Engineer: An arginine on a loop, between strands bearing aromatic side chains, marks this site on a DUF3081 domain-containing protein from Alteromonadales. The binder is an antibody Fv.

The target sequence is: MRIELQELKEEMIARGVNESIYAIDTLPSYEGFCIYDARSEIEVFYFERGNRFELQRFKDVQEAITCFKQLVFNEK

The starting Fv is: VH: QVQLVQSGAEVKKPGASVKVSCKAFGYTFTSHSMHWVRQAPGQGLEWVGWINIIFGLAKYAQKFQGRVTMTRDTSISTAYMELSRLRSDDTAVYYCARDYKDGRYHYFDVWGQGTMVTVSS VL: DIQMTQSPSSVSASVGDRVTIACRASQDIGSDLNWYQQRPGKAPQLLIYAASTLQSGVPSRFSGSGSGTDFTLTINSLQPEDFATYYCQQTILLDATFGGGTKLEIK

Co-folded model of the target and the binder:
Amino acid sequence: MRIELQELKEEMIARGVNESIYAIDTLPSYEGFCIYDARSEIEVFYFERGNRFELQRFKDVQEAITCFKQLVFNEK
Amino acid sequence: QVQLVQSGAEVKKPGASVKVSCKAFGYTFTSHSMHWVRQAPGQGLEWVGWINIIFGLAKYAQKFQGRVTMTRDTSISTAYMELSRLRSDDTAVYYCARDYKDGRYHYFDVWGQGTMVTVSS
Amino acid sequence: DIQMTQSPSSVSASVGDRVTIACRASQDIGSDLNWYQQRPGKAPQLLIYAASTLQSGVPSRFSGSGSGTDFTLTINSLQPEDFATYYCQQTILLDATFGGGTKLEIK
């Protein structure tokens, strides 16, 4: 896992974010917003019970993190 | 108090399209996704598809892929299902149903009253 | 895709009887199994979710059990208003498939 994503994971845990609504560099068991290092790009997508819905791709990991956090903190 | 109210019955000819509406009352429309389920006369329940209300993301059962479109208008708390190139075996009652999440479990807790779509020559 | 198989397709029983309806999933769905009741001419109504949790307002004579691939709906002391068709449904996948239904007829 890239250091920026490891730091994001630690931040989300420290802030007490409900771990059932997001995933970092992995898939959630059922649903959630995901940020994933696909090597050439960072993918931000929504996952719902076996289905991936691509939202946006980024070359810059910090832009991907900003997008991901906006989705997670604005999602019900 | 939570209620889904669907548009009225439709009679269509083969090859036409139909658009069924489902208006939500008594809850925050964007807080739940929506499913569409149909039931042919004397038959069981058949899942047609799903729509995420916030993003308008949809997934359809394979047999309807290419013929069905699910949309919503959040300003009027209304979901839509449009089925094109109708044929006689599309004759069914079409239901909308709210996807409710309790913890990790999903179920359809509220259903619309159903919309009869009849396709005949 | 997950196929849901219900049995029997229909059953006749008397008021006061105990009725058991089976539902089998084509693969492990854990406890992500719901039961619905549909009376003639009406929309389905949720009875049970998470295999065994009764929805609010559902009489205690209804119970659900099972996990994995084999599930059971039981009606203890059948009442005249229980005349309906019953459907199981999996929701572990987004493609929320239903069983074929079991029509319960009161003798």

How do the two meet?

Analyst: Every structure and every effect on binding here comes from a computational prediction, and none is measured. Numbering is sequential along each chain.

That arginine, target Arg49, forms a salt bridge with heavy-chain Asp99 and a backbone-to-backbone hydrogen bond with light-chain Leu94. Heavy-chain CDR-H2 covers a patch including target Phe33, Tyr46 and Phe53, while CDR-H3 reaches target Tyr30 and Glu31. Each design is compared with the parent sequence, meaning the best one so far.

Engineer: What does heavy-chain Ile54Lys do?

Analyst: It is expected to help. The isoleucine in CDR-H2 only grazes target Glu75, whereas lysine hydrogen-bonds to target Asn74. A long side chain with a polar tip seems better suited to this polar spot. Elsewhere, light-chain Thr91 gains a backbone hydrogen bond to target Arg49. The edit is carried forward.

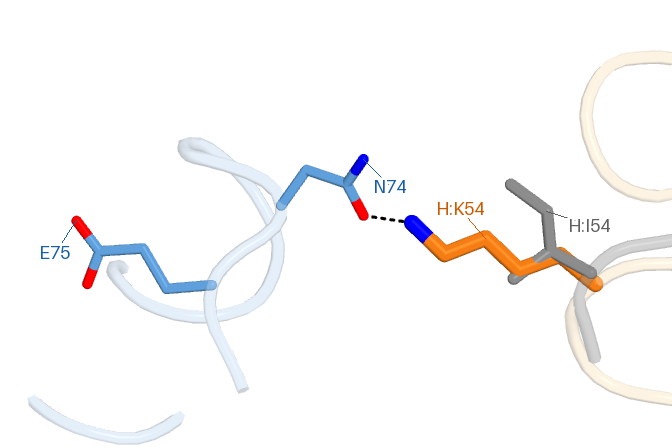
Heavy-chain Ile54Lys beside target Asn74 and Glu75, with the old side chain gray, the new one orange and target residues blue. Each close-up shows one of several predicted models, with close polar atoms joined by dashes; some don't hold up in repeat predictions, and the text doesn't count them.

Engineer: And heavy-chain Ala58Ile?

Analyst: This design ranks higher and becomes the parent sequence. Either side chain at this CDR-H2 position makes only glancing contact with target Phe53, and neighboring heavy-chain Lys59 stops resting against that ring. The contacts do not explain the gain.

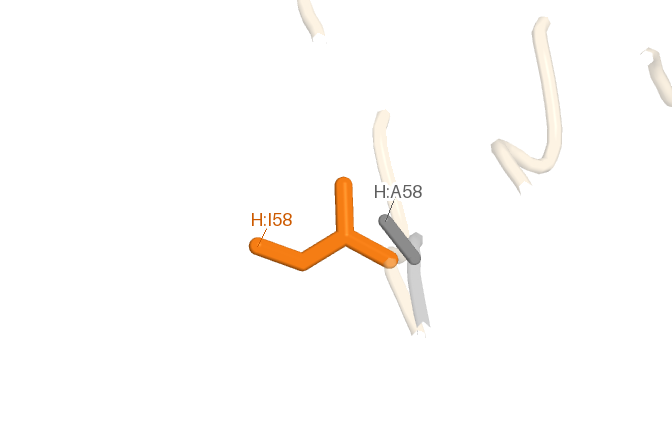
A close view of heavy-chain Ala58Ile.

Engineer: What about heavy-chain Lys101Glu?

Analyst: It ranks far worse. In the parent sequence, this CDR-H3 lysine lies against target Glu31 and forms a salt bridge with it. The edited Fv cannot be placed reliably, so its contacts are unknown. The likely cause is that attraction between opposite charges gives way to repulsion between two acids. Lysine stays.

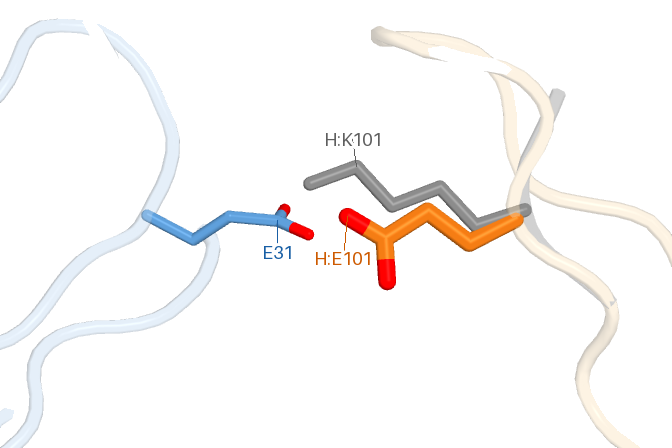
Heavy-chain Lys101Glu laid onto the parent's pose, with target Glu31.

Engineer: How does heavy-chain Phe55Leu + light-chain Gly30Lys + light-chain Asp95Asn fare?

Analyst: It ranks better, and all three edits are kept. In CDR-H2, phenylalanine contacts target Phe33 and Leu71; leucine keeps Phe33 and trades Leu71 for Tyr46, plausibly a good fit for a smaller hydrophobic group beside two rings. The new CDR-L1 lysine brushes target Tyr30, where glycine has no stable contact. In CDR-L3, asparagine loses the aspartate's faint touch on target Asn51. Since the edits come together, none can take the credit alone.

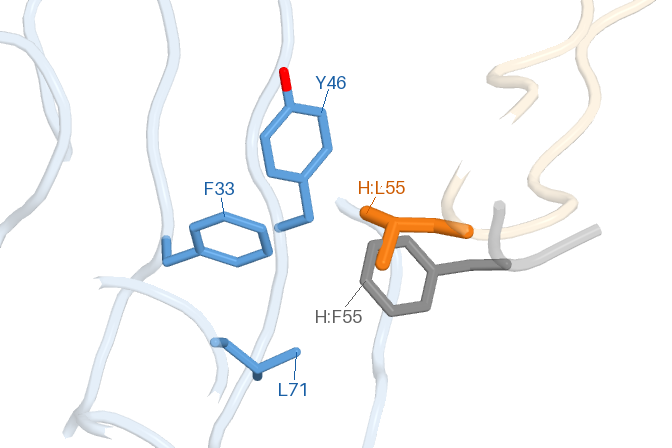
Heavy-chain Phe55Leu among target Phe33, Tyr46 and Leu71.

Engineer: Take Leu55Tyr + Leu57Ile + Arg104Leu, all heavy-chain edits.

Analyst: That combination is expected to hurt a great deal and is dropped. In CDR-H2, tyrosine at 55 keeps target Phe33 but loses Tyr46, and isoleucine at 57 holds target Tyr46 and Phe53 but loses the target's own Leu55. In CDR-H3, leucine at 104 still lies against target Tyr30 but cannot supply the arginine's hydrogen bond.

The hydrogen bonds from heavy-chain Lys54 and light-chain Thr91 also disappear, although heavy-chain Lys59 regains target Phe53. The cost may reflect several of these losses together.

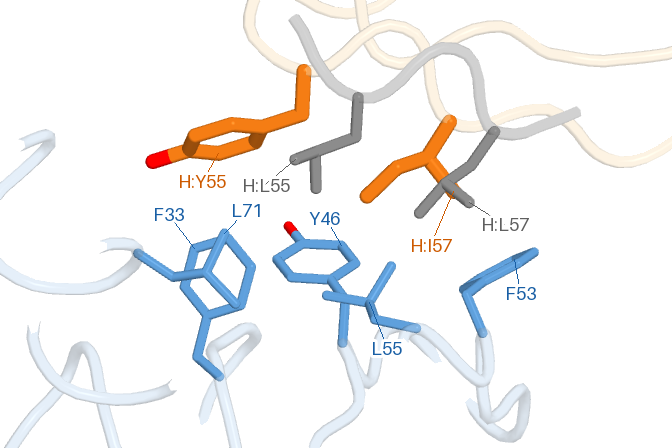
Heavy-chain Leu57Ile and Leu55Tyr with target Phe33, Tyr46, Phe53, Leu55 and Leu71.

Engineer: What happens with heavy-chain Arg104Met + light-chain Lys30Tyr + light-chain Leu94Arg?

Analyst: The design ranks much lower, so the parent sequence stands. Before the edits, heavy-chain Arg104 hydrogen-bonds to target Tyr30, light-chain Lys30 skims the same ring, and light-chain Leu94 in CDR-L3 nestles among target Glu48, Arg49, Asn51 and Phe53. Afterward there is no trustworthy arrangement to inspect. A new arginine beside target Arg49 could be unfavorable, but this design cannot separate the three edits.

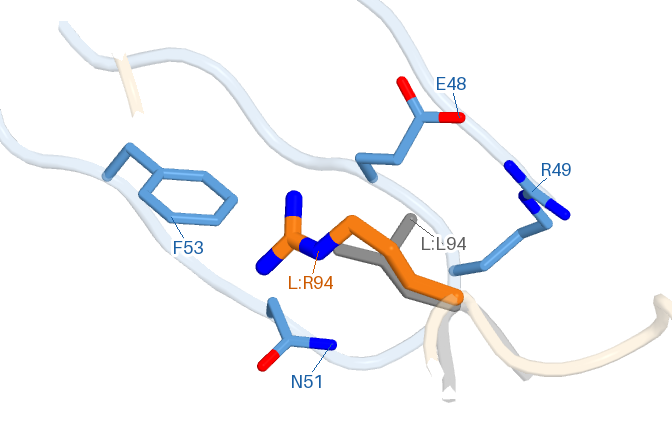
Light-chain Leu94Arg laid onto the parent's pose, with target Glu48, Arg49, Asn51 and Phe53.

Engineer: And light-chain Leu94Gln alone?

Analyst: It ranks worse. Glutamine touches the same four target residues and adds hydrogen bonds to Glu48 and Asn51, but the backbone bond to Arg49 is lost. The new bonds may not repay that loss and the cost of taking a polar amide out of water. Leucine is retained.

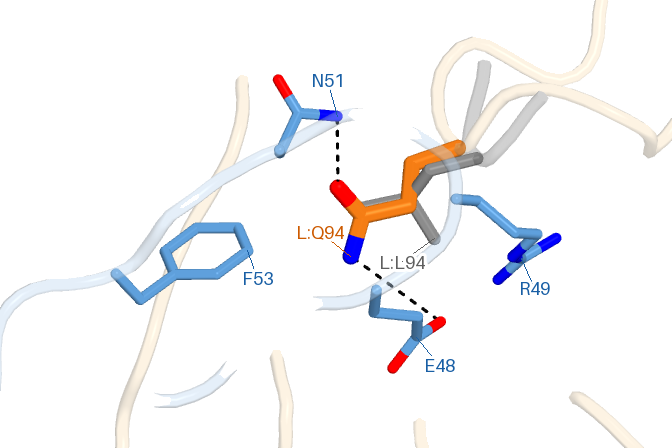
Light-chain Leu94Gln amid target Glu48, Arg49, Asn51 and Phe53.

Engineer: Where does heavy-chain Ile58Thr land?

Analyst: About level with the parent sequence, which keeps isoleucine. Threonine has the same marginal contact with target Phe53. Both residues branch at the beta carbon, unlike the starting alanine, so local shape might matter more here than hydrophobicity.

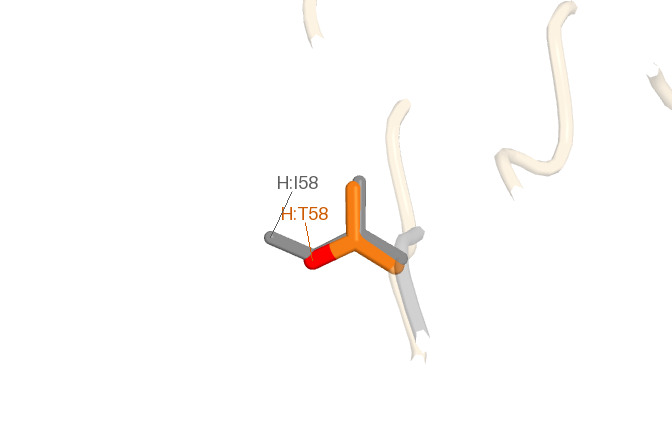
A close view of heavy-chain Ile58Thr.

Engineer: What of heavy-chain Leu57Lys + light-chain Ile92Tyr + light-chain Leu94Met?

Analyst: Together they are expected to hurt, and none is kept. Lysine at heavy-chain 57 retains target Phe53 and hydrogen-bonds to the backbone of target Glu54, but gives up target Tyr46 and Leu55. Tyrosine at light-chain 92, like isoleucine, hardly reaches target Arg49. Methionine at light-chain 94 preserves the leucine's four neighbors without its backbone bond to Arg49. Thinner hydrophobic packing and that missing bond are both plausible causes.

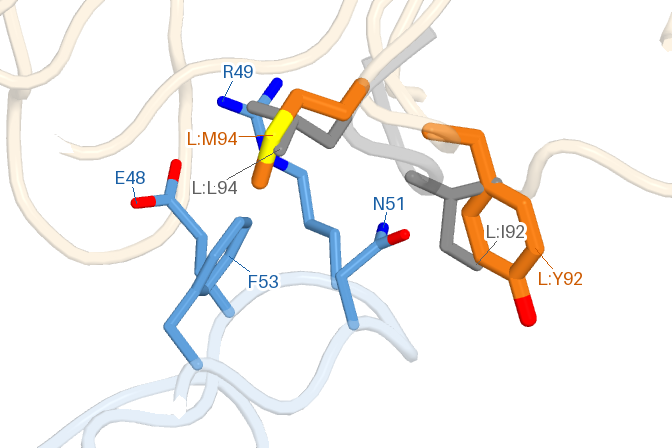
Light-chain Leu94Met and Ile92Tyr with target Glu48, Arg49, Asn51 and Phe53.

Engineer: How about heavy-chain Lys59Ala?

Analyst: The ranking is essentially unchanged, and the parent sequence stays. This CDR-H2 lysine lies against target Asn51 and hydrogen-bonds to it, while alanine merely grazes target Phe53. The bond apparently adds little, perhaps because water can satisfy the same groups.

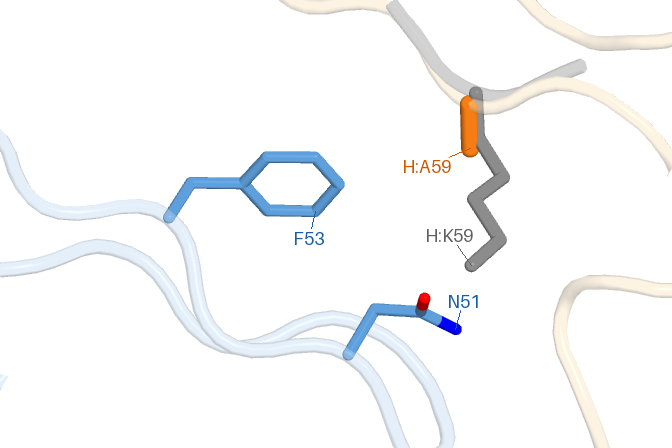
Heavy-chain Lys59Ala near target Asn51 and Phe53.

Engineer: Consider heavy-chain Leu57Trp + heavy-chain His106Asp + light-chain Leu94Tyr.

Analyst: This one ranks far lower and is set aside. In the parent sequence, heavy-chain His106 in CDR-H3 hydrogen-bonds to target Glu31 and leans on Arg49, and both leucines contact target Phe53. The prediction settles on no dependable placement for the edited Fv. Aspartate might repel Glu31, and the large rings might crowd the spaces the leucines fill, but their shares are unknown.

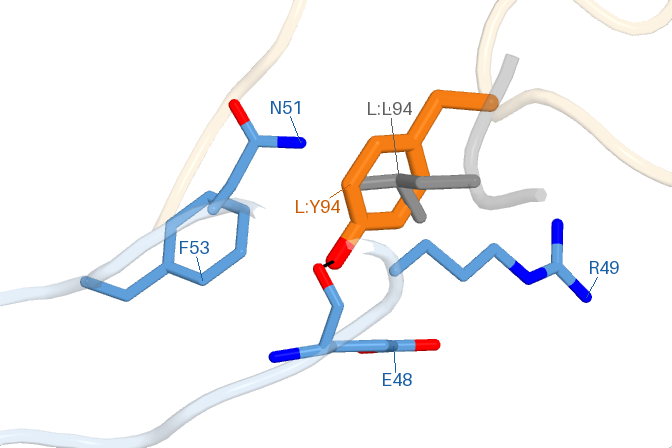
Light-chain Leu94Tyr with target Glu48, Arg49, Asn51 and Phe53.

Engineer: What does light-chain Leu94Arg do by itself?

Analyst: It is expected to hurt severely, so leucine remains. In place of the leucine's packing and backbone bond, there is no reliable binding geometry to describe. A long, positively charged side chain probably fits poorly next to target Arg49, even with Glu48 nearby. This edit would suffice to explain the drop in the earlier combination containing it, though that does not show its two companions to be harmless.

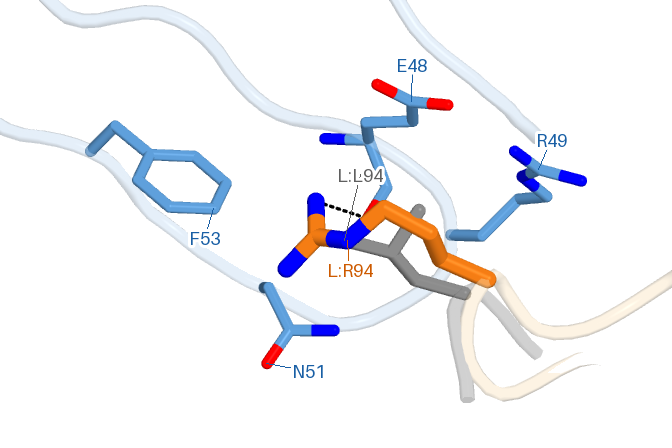
Light-chain Leu94Arg beside target Glu48, Arg49, Asn51 and Phe53.

Engineer: And light-chain Asp32Lys?

Analyst: It ranks about the same and is not adopted. The CDR-L1 aspartate has no lasting target contact, and lysine just brushes target Tyr30. Light-chain Thr91 loses its backbone bond to target Arg49 with no evident cost. The charge reversal is presumably tolerated because it lies at the fringe of the interface.

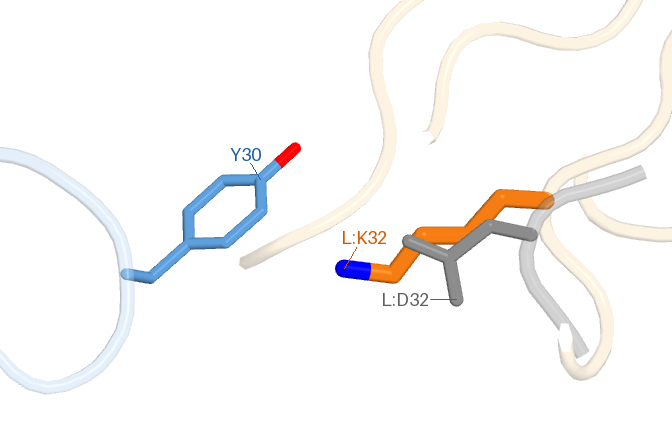
Light-chain Asp32Lys near target Tyr30.

Engineer: How do the heavy-chain edits Trp50Glu + Leu57Thr + Arg104Lys compare?

Analyst: They rank much worse, leaving the parent sequence in place. The CDR-H2 tryptophan covers target Glu48 and Phe53, whereas glutamate puts a negative charge close to that of Glu48. Threonine at 57 keeps only target Phe53 of the leucine's three partners. Lysine at 104 touches target Tyr30 without the hydrogen bond, and heavy-chain Lys54 loses its bond to target Asn74. Repulsion and lost contacts could each contribute.

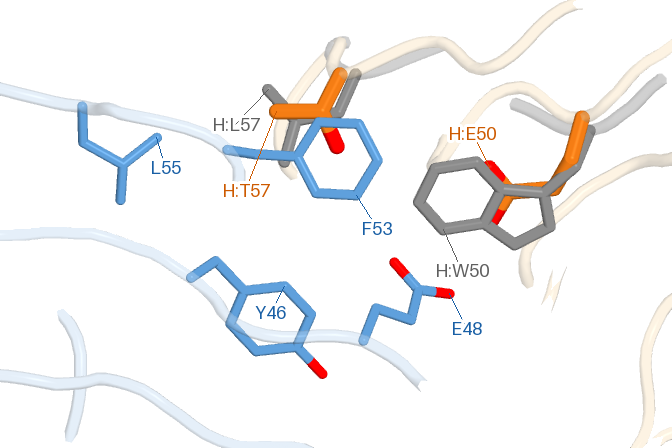
Heavy-chain Leu57Thr and Trp50Glu with target Tyr46, Glu48, Phe53 and Leu55.

Engineer: What about heavy-chain Leu57Tyr?

Analyst: It ranks lower and is not kept. Tyrosine maintains contact with target Tyr46 and Phe53 and adds packing and a hydrogen bond with target Glu54. However, it loses target Leu55, and the bond between heavy-chain Lys54 and target Asn74 goes too. Leucine seems to match this hydrophobic patch better than a larger ring with a polar tip.

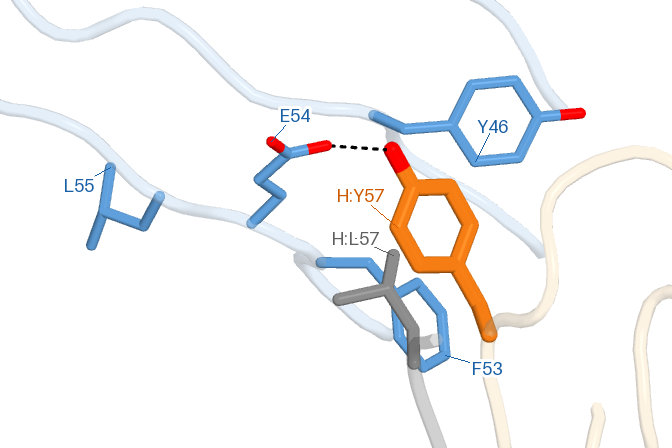
Heavy-chain Leu57Tyr with target Tyr46, Phe53, Glu54 and Leu55.

Engineer: Which design ranks highest overall?

Analyst: The one carrying heavy-chain Ile54Lys + Phe55Leu + Ala58Ile and light-chain Gly30Lys + Asp95Asn. It ranks far better than the start, with moderate confidence in its predicted interface.

Its sequence is: VH: QVQLVQSGAEVKKPGASVKVSCKAFGYTFTSHSMHWVRQAPGQGLEWVGWINIKLGLIKYAQKFQGRVTMTRDTSISTAYMELSRLRSDDTAVYYCARDYKDGRYHYFDVWGQGTMVTVSS VL: DIQMTQSPSSVSASVGDRVTIACRASQDIKSDLNWYQQRPGKAPQLLIYAASTLQSGVPSRFSGSGSGTDFTLTINSLQPEDFATYYCQQTILLNATFGGGTKLEIK

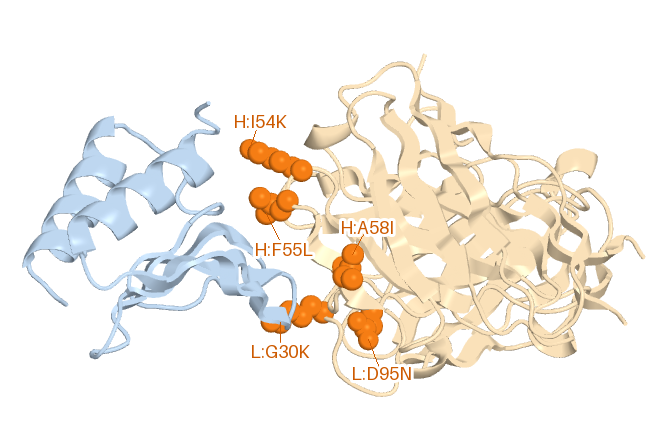
The whole final complex, with the target pale blue, the binder pale orange and side chains that differ from the start as orange spheres.

Engineer: So what does this target want from a binder?

Analyst: The predictions favor a positive charge at heavy-chain 101, facing target Glu31, and two leucines. Light-chain Leu94 fits among target Glu48, Arg49, Asn51 and Phe53 while keeping its backbone bond, and heavy-chain Leu57 spans target Tyr46, Phe53 and Leu55. Single edits also support lysine at heavy-chain 54, reaching target Asn74, and a beta-branched residue at heavy-chain 58.

The rest of the modelled interface rests largely on heavy-chain residues: Trp50 and Leu55 against the target's aromatic rings, Arg104 at target Tyr30, His106 at target Glu31, and Asp99 paired with target Arg49. Their individual worth is less certain, since none is edited alone. Heavy-chain 59 and light-chain 32 appear more tolerant.

The predictions disfavor an acid facing target Glu31, arginine at light-chain 94, and possibly an acid in place of heavy-chain Trp50. They also argue against exchanging either key leucine for a polar or bulkier side chain, even one that adds hydrogen bonds.